Fitting a minibinder to a DUF1579 protein

A tryptophan lies on one of the strands that form this binding site, with other aromatic side chains nearby and charged loops around them. The target is a DUF1579 domain-containing protein from Actinomycetes, and the binder is a helical miniprotein of 69 residues.

Target sequence: MTTTENPIADGRHDFDFLAGTWKVEHRKLVAMADPHCTEWVEFEGVQWMRQTLGGLGNVDNLTIEKMPDGSRYEGMSLCLFDPESGQWSIWWASTIAPGRLDPPVKGRWTGTHGVFECSDTLEGTPIEVRLDWDAFDADTARWEQSFSFDGGQTWVHNWRMSFTRISHEALAA

Starting binder: GLTAMDLFSMSEEEIEKRAEEVAKNGTPEERERFKKTLRVANAIVLMNPFGEAAKKFPKFFKKLIKLFE

Structure prediction before any mutation:
């Protein structure tokens, strides 16, 4: 007889720390498709998150009002927890790819560290994608992205978001 | 001047023609501003790593940036 609960893997509260509004400092490789790129761009944005579905989901929104060239960017994530698998799925959408929602990354938290992965292709080249979340305390967190071009043997870090809390309230639309 | 978001609204042919003109005929200030715009566009093209549109441009902007070396 199987139980209908996952008592040691019920992760629906894993993202609760993120609820509210955050200042986010970004550091991103200029050319993530080039494994030899060493040039970085830095910018700052604001991200808010709200839980939904009783904790089985959350939505967040990232706004960068002024990129270095003056442009504005907005992105969002939808996160959903599946109690049957014990995993989260994370979908992303943004103003540069309107009307589109690609397959998610999938993963889970272990304590205060979350690992999420998918396989993809980049201009015909197979890549593996890995996202690492770190929830350091109530007011600081970090998100990092890495690509592998060799089936997960080596990883190239290409994007960091450093979160500092502004408020426990999400911004109103 | 053109921003990264303006470039995402243009065809690749239009962007390439504009980049070639600025690289050839622009003032030093105009060339530097356009190079910054291309660098920003290239950086944000993969801020949505799963987006189909994001995958269209990763080598394209890198190629154009080289015009300003």
């Amino acid at each position: 007889m199987t139980t209908t609960e996952n008592p040691i893997a019920d992760g629906r509260h894993d993202f609760d720390f993120l609820a509210g509004t955050w200042k986010v400092e970004h550091r991103k490789l200029v050319a993530m498709a080039d494994p030899h790129c060493t040039e970085w761009v830095e910018f700052e944005g604001v991200q808010w998150m709200r839980q939904t579905l009783g904790g089985l989901g959350n939505v967040d929104n990232l706004t960068i009002e002024k990129m270095p060239d003056g442009s504005r960017y907005e992105g969002m994530s939808l996160c959903l927890f599946d109690p049957e698998s014990g995993q989260w799925s994370i979908w992303w959408a943004s103003t540069i790819a309107p009307g589109r929602l690609d397959p998610p990354v999938k993963g889970r938290w272990t304590g205060t560290h979350g690992v999420f992965e998918c396989s993809d292709t980049l201009e015909g080249t197979p890549i593996e994608v890995r996202l690492d979340w770190d929830a350091f305390d109530a007011d600081t967190a970090r998100w990092e992205q890495s690509f592998s071009f060799d089936g997960g043997q080596t990883w190239v870090h290409n994007w960091r978001m450093s979160f500092t809390r502004i408020s426990h309230e999400a911004l109103a639309a | 001047g053109l921003t990264a978001m303006d470039l995402f609204s243009m065809s690749e042919e239009e962007i390439e023609k504009r980049a070639e003109e600025v690289a050839k005929n622009g003032t030093p200030e105009e060339r530097e501003r356009f190079k910054k715009t291309l660098r920003v566009a290239n950086a944000i093209v993969l801020m949505n790593p799963f987006g189909e549109a994001a995958k269209k441009f990763p080598k394209f902007f890198k190629k154009l940036i080289k015009l300003f070396e």

Every structure and outcome here is computed, with a prediction model standing in for the bench. Each round makes substitutions in the incumbent, the best binder so far.

Round 1. L46G and F50R replace binder Leu46, which rests on the target's Met32 and Leu122, and Phe50, a loop residue against the target's Val105 and Cys118. Predicted binding rises, and this pair becomes part of the incumbent. Gly46 only grazes the surface, while Arg50 hydrogen-bonds to the target's Pro103 backbone and lies along Asp102, Cys118 and Asp120. Arginine plausibly suits this acidic neighbourhood, though the glycine may share the credit.

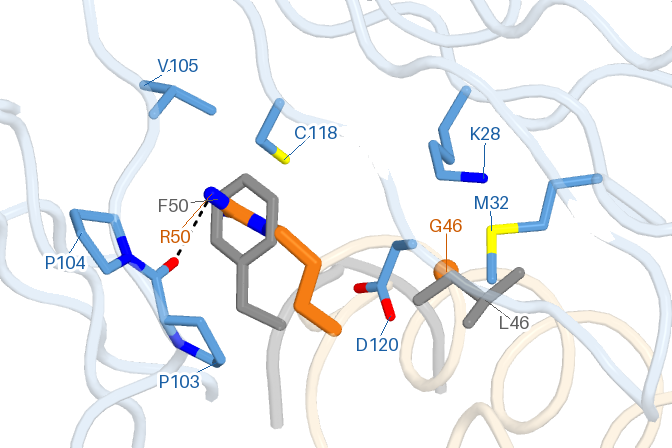
F50R and L46G near target Met32, Pro103 and Asp120, with old side chains gray, new ones orange and target residues blue. These views use one predicted model apiece and draw its polar contacts as dashes; the text counts only contacts that most of the models share.

Round 2. M5Q and R39V alter the binder's first and third helices. Met5 contacts the target's Tyr73 and Ile96, and Arg39 touches its Val30 and forms a salt bridge with its Glu39. The pair appears to compromise predicted binding severely and is dropped. The model finds no reliable placement for the binder, so no new contacts can explain the loss.

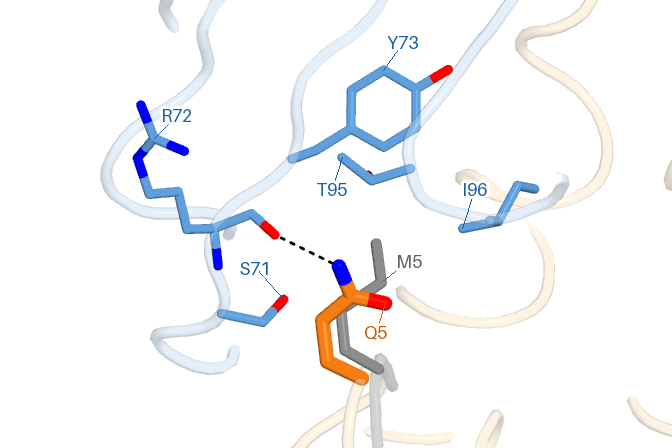
M5Q beside target Ser71, Tyr73 and Ile96.

Round 3. K36L and R39V both fall in the third helix, replacing Lys36, which leans on the target's Pro68 and Asp69, and again the salt-bridging Arg39. Modelled binding is essentially unaltered, and the incumbent stays. Leu36 keeps the same neighbours, and Val39 still touches target Val30. The salt bridge seems dispensable here, so its loss alone is unlikely to explain round 2.

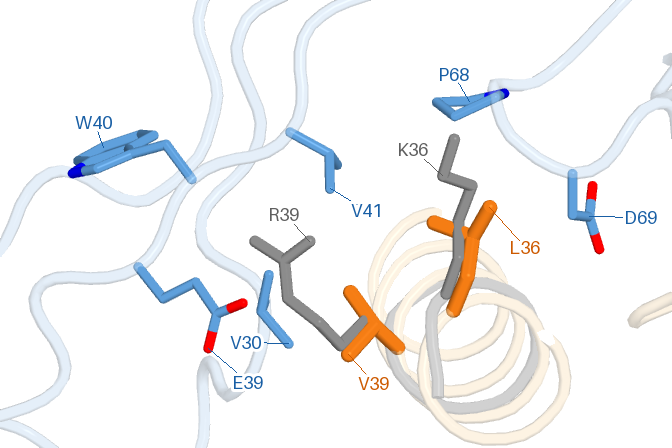
R39V and K36L with target Val30, Glu39, Pro68 and Asp69.

Round 4. K36Q revisits the lysine beside target Pro68 and Asp69, while I44P replaces an isoleucine nestled against target Met67, Tyr73 and Ile96. The variant is predicted to be a much weaker binder and is discarded, with no dependable pose. Proline is the likelier cause, since it lacks the backbone hydrogen a helix relies on and position 36 has already accepted leucine.

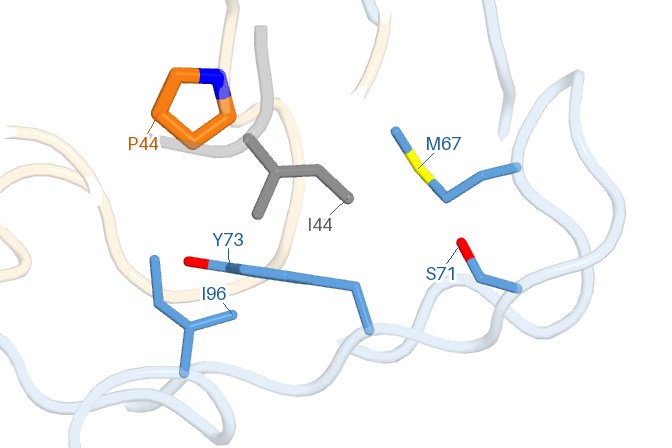
I44P laid onto the earlier design's pose, near target Met67, Tyr73 and Ile96.

Round 5. V40K and M47I change two hydrophobic residues of the third helix. Val40 sits on the target's Met67, Pro68 and Asp69. Met47 reaches among its Lys28, Phe43, Tyr73 and Trp159, and bonds through the backbone to Trp92. Computed binding drops steeply, so neither is kept. The pose is unresolved, but lysine may crowd a snug spot, and branched isoleucine may lack methionine's flexible reach.

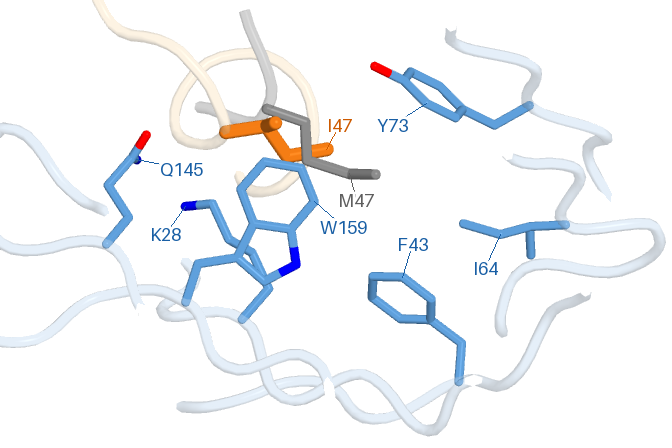
M47I overlaid on the earlier design's pose, among target Lys28, Phe43, Tyr73 and Trp159.

Round 6. N42E and N48L replace two binder asparagines. Asn42 hydrogen-bonds to the target's Val30 backbone, and Asn48, just past the third helix, to the side chains of its Tyr73, Trp92 and Ser94. In the model, the pair appears to weaken binding and is set aside. No trustworthy pose emerges. Leucine cannot make those side-chain bonds, and glutamate cannot donate one to a backbone carbonyl, so either could be responsible.

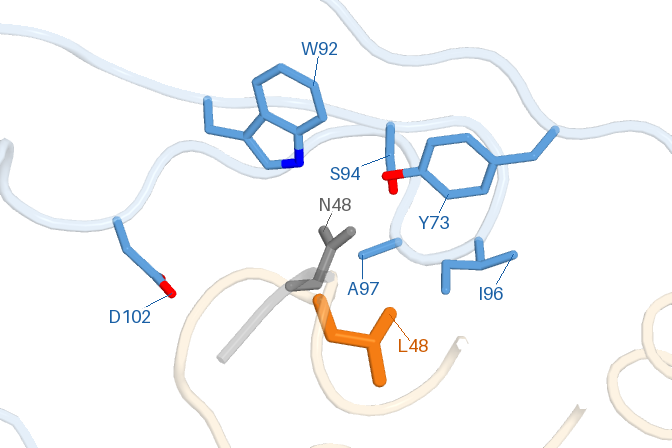
N48L facing target Tyr73, Trp92 and Ser94.

Round 7. A4V, M47L, N48L and K59L arrive together. The backbones of binder Ala4 and Lys59 bond to target Asp69 and Glu123 respectively, while Met47 and Asn48 engage the aromatic cluster. Predicted binding is sharply reduced, and the incumbent holds. The model cannot settle on a complex. Disturbing both Met47 and Asn48 is a reasonable suspect, although no substitution is isolated.

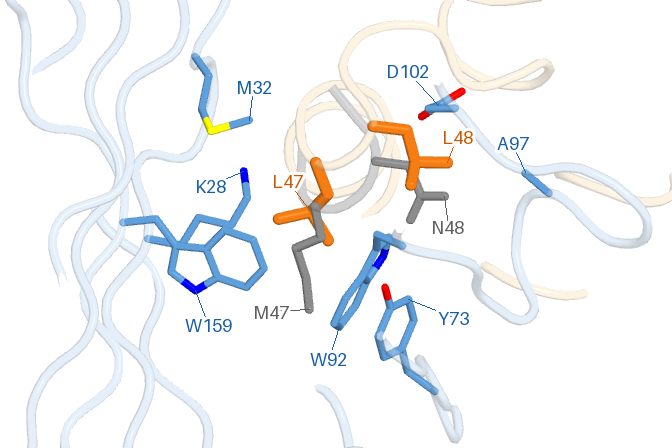
M47L and N48L near target Tyr73, Trp92 and Trp159.

Round 8. T3L replaces a threonine near the binder's N-terminus that touches target Ser71, and N42Q lengthens the asparagine bonded to target Val30. This variant is predicted to bind far more strongly and takes over as incumbent. Leu3 lies against target Asp69, and the backbones of binder Ala4 and Met5 now bond to target Ser71. Gln42 still touches Val30 but loses the hydrogen bond. A better-seated N-terminus may be the reason, though the contacts explain so large a gain only partly.

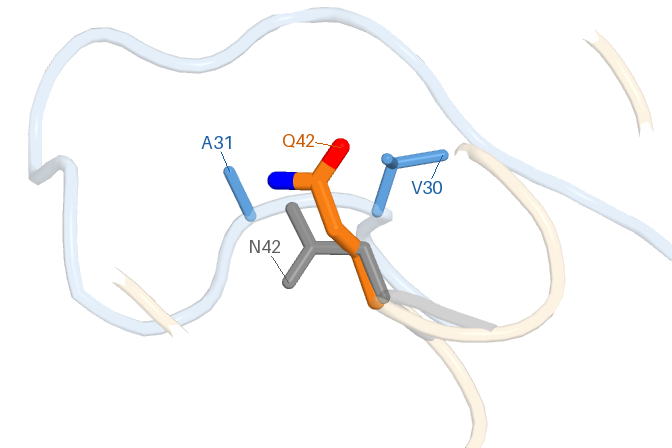
N42Q next to target Val30 and Ala31.

Round 9. M5Q comes with V45M. Binder Met5 now rests on the target's Ser71, Thr95 and Ile96, while Val45, in the third helix, only brushes its Met32 and Ile96. Modelled binding falls, and the variant is dropped. Gln5 gives up Thr95 and Ile96 for a hydrogen bond to the target's Arg72 backbone, and Met45 finds almost nothing to touch. Extra bulk without useful contact may be the cost, or the lost packing at position 5 may go uncompensated.

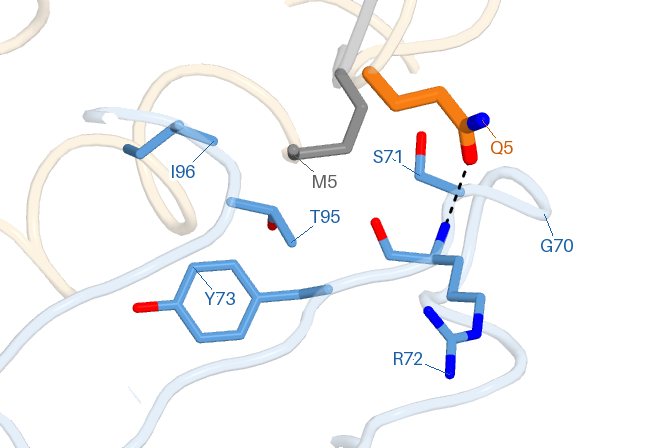
M5Q with target Ser71, Arg72, Thr95 and Ile96.

Round 10. M5Q returns with T37V, G51N and A54M. Unlike Met5, the other old residues hardly reach the target: Thr37 skims its Asp69, Gly51 its Asp102, and Ala54 its Met32 and Leu122. The set appears to boost predicted binding, and all four enter the incumbent. Gln5 again bonds to target Arg72, and Val37 remains marginal. Asn51 hydrogen-bonds to target Asp102, and Met54, in the fourth helix, covers the Ile96 that position 5 has released. These added contacts may explain why glutamine fares better in this company.

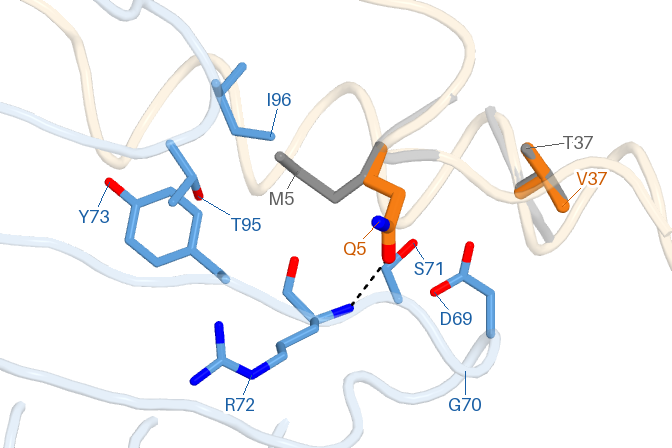
M5Q and T37V near target Asp69, Ser71 and Arg72.

Round 11. R39M and N48K replace the arginine paired with target Glu39 and the asparagine bonded to target Tyr73, Trp92 and Ser94. Computed binding is greatly reduced, and both are rejected. Met39 touches target Val30. Lys48 gains a salt bridge to target Asp102 but forfeits the asparagine's hydrogen bonds, and binder Met47 loses its backbone bond to Trp92. Since position 39 tolerated valine, a lysine too long for this polar niche is the likelier problem.

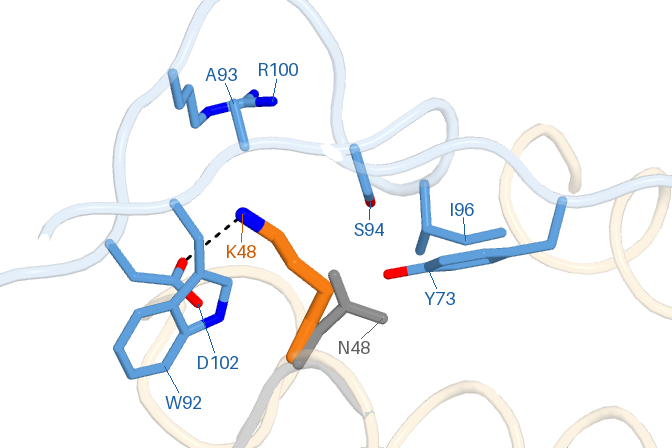
N48K among target Tyr73, Trp92, Ser94 and Asp102.

Round 12. The substitutions are L3F, Q5N, I44V and P49L. Binder Leu3 touches target Gly70, Gln5 engages Ser71 and Arg72, Ile44 meets Tyr73 and Ile96, and the loop residue Pro49 sits on Met32 and Phe147. The variant is predicted to be a far weaker binder and is not retained. Phe3 spreads over more of the target loop and Val44 keeps its partners, but Asn5 loses Ser71, and Leu49 trades Phe147 for Leu122. Backbone bonds from binder Ala4 and Gly46 also vanish, suggesting a poorer fit at both the N-terminus and the central loop.

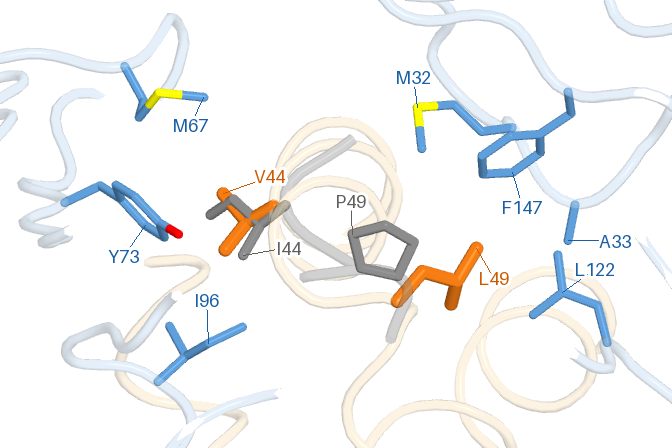
P49L and I44V with target Met32, Tyr73, Ile96 and Phe147.

Round 13. Q5L removes the glutamine bonded to the target's Arg72 backbone, and P58R replaces a fourth-helix proline resting on target Ala33. Predicted binding drops heavily, leaving the incumbent in place. Leu5 reaches target Ile96, and Arg58 moves onto target Met32 and Leu122, while binder Glu52 ends up near target Asp120. A charge on hydrophobic surface and repulsion between acids could both hurt. Position 5 seems less suspect, having held a hydrophobic methionine in earlier incumbents.

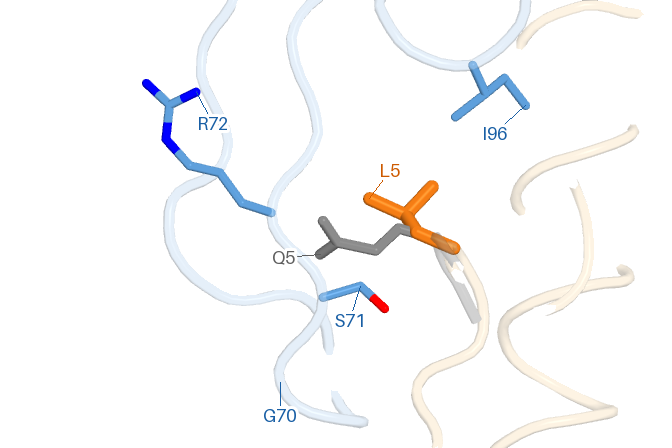
Q5L beside target Ser71, Arg72 and Ile96.

Round 14. R39Q neutralizes the partner of target Glu39, and K59E reverses the charge of a lysine whose backbone bonds to target Glu123. The pair appears to compromise modelled binding and is dropped. Gln39 retains a hydrogen bond to Glu39. Glu59 keeps the backbone bond but puts a negative charge close to Glu123, which is the more plausible penalty given round 3.

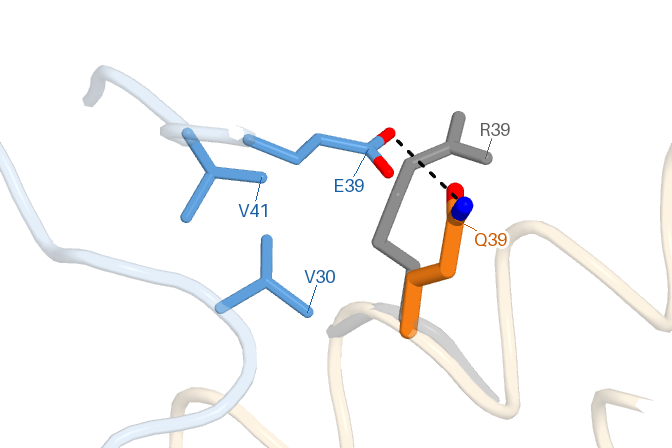
R39Q near target Val30, Glu39 and Val41.

Round 15. R33H and A43D both sit in the third helix. Arg33 hydrogen-bonds to the target's Asp69 backbone, and Ala43 lightly touches its Lys28, Leu29, Val30 and Val41. Binding is predicted to be much reduced, so the incumbent stands. His33 makes no lasting contact. Asp43 forms a salt bridge with target Lys28, but binder Arg39 and Gln42 lose their partners. A carboxylate in this mostly hydrophobic spot may push the helix out of place.

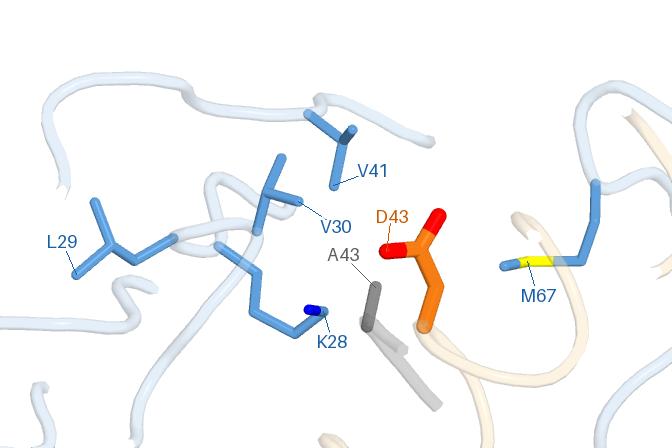
A43D against target Lys28, Leu29, Val30 and Val41.

Round 16. Q5A and N48S shorten the glutamine at target Ser71 and Arg72 and the asparagine at target Tyr73, Trp92 and Ser94. The variant is predicted to be about equally effective and does not displace the incumbent. Ala5 keeps the backbone bond to Ser71, and Ser48 still hydrogen-bonds to Trp92. A small polar residue apparently suffices at position 48, and the Gln5 side chain looks optional.

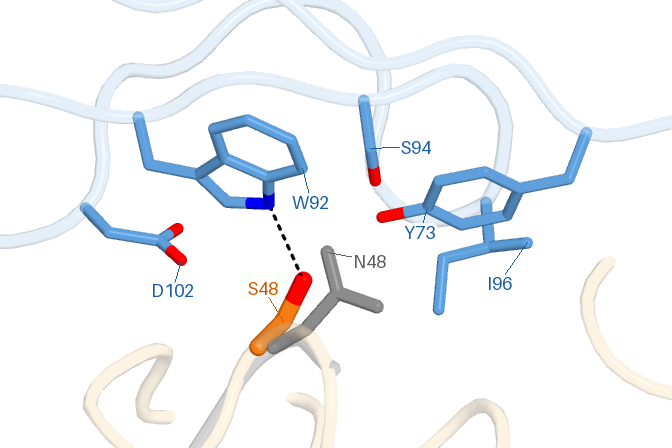
N48S with target Tyr73, Trp92 and Ser94.

The best design overall is the one from round 10, carrying T3L, M5Q, T37V, N42Q, L46G, F50R, G51N and A54M. Its interface is modelled with confidence, and it is predicted to bind far better than the starting binder.

Final binder: GLLAQDLFSMSEEEIEKRAEEVAKNGTPEERERFKKVLRVAQAIVGMNPRNEAMKKFPKFFKKLIKLFE

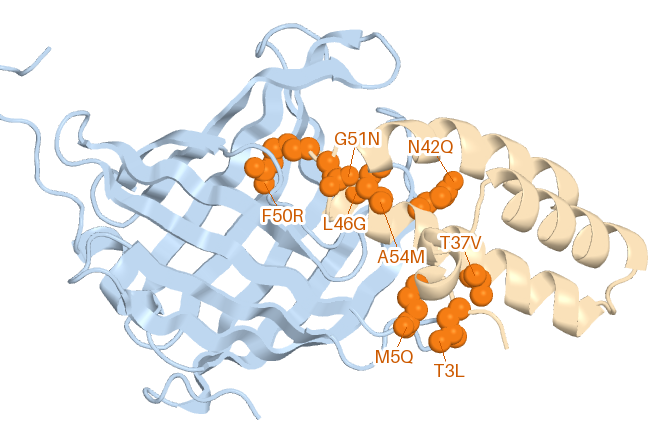
The final complex, with the target pale blue, the binder pale orange and side chains that differ from the start as orange spheres.

What does this target want? With substitutions always made in groups, the predictions favor a pattern more firmly than any single residue. At its centre are binder Met47, reaching target Phe43, Tyr73 and Trp159, and a small polar residue at 48, asparagine or serine, bonded to target Trp92. Compact nonpolar residues surround them: the binder's Val40, Ala43, Gly46 and Pro49, along with Ile44.

Further out, the predictions favor binder Arg50 and Asn51 near target Asp102, Met54 over target Ile96, and Leu3 and Gln42 as a pair, with the N-terminal backbone bonded to target Ser71. The side chains at binder positions 5, 36 and 39 have some latitude.

They disfavor variants with proline at binder position 44, charge at 40, 43 or 58, a replacement for Met47, leucine or lysine at 48, or an acid facing target Glu123. A new salt bridge is no guarantee of better predicted binding when the contacts around it give way.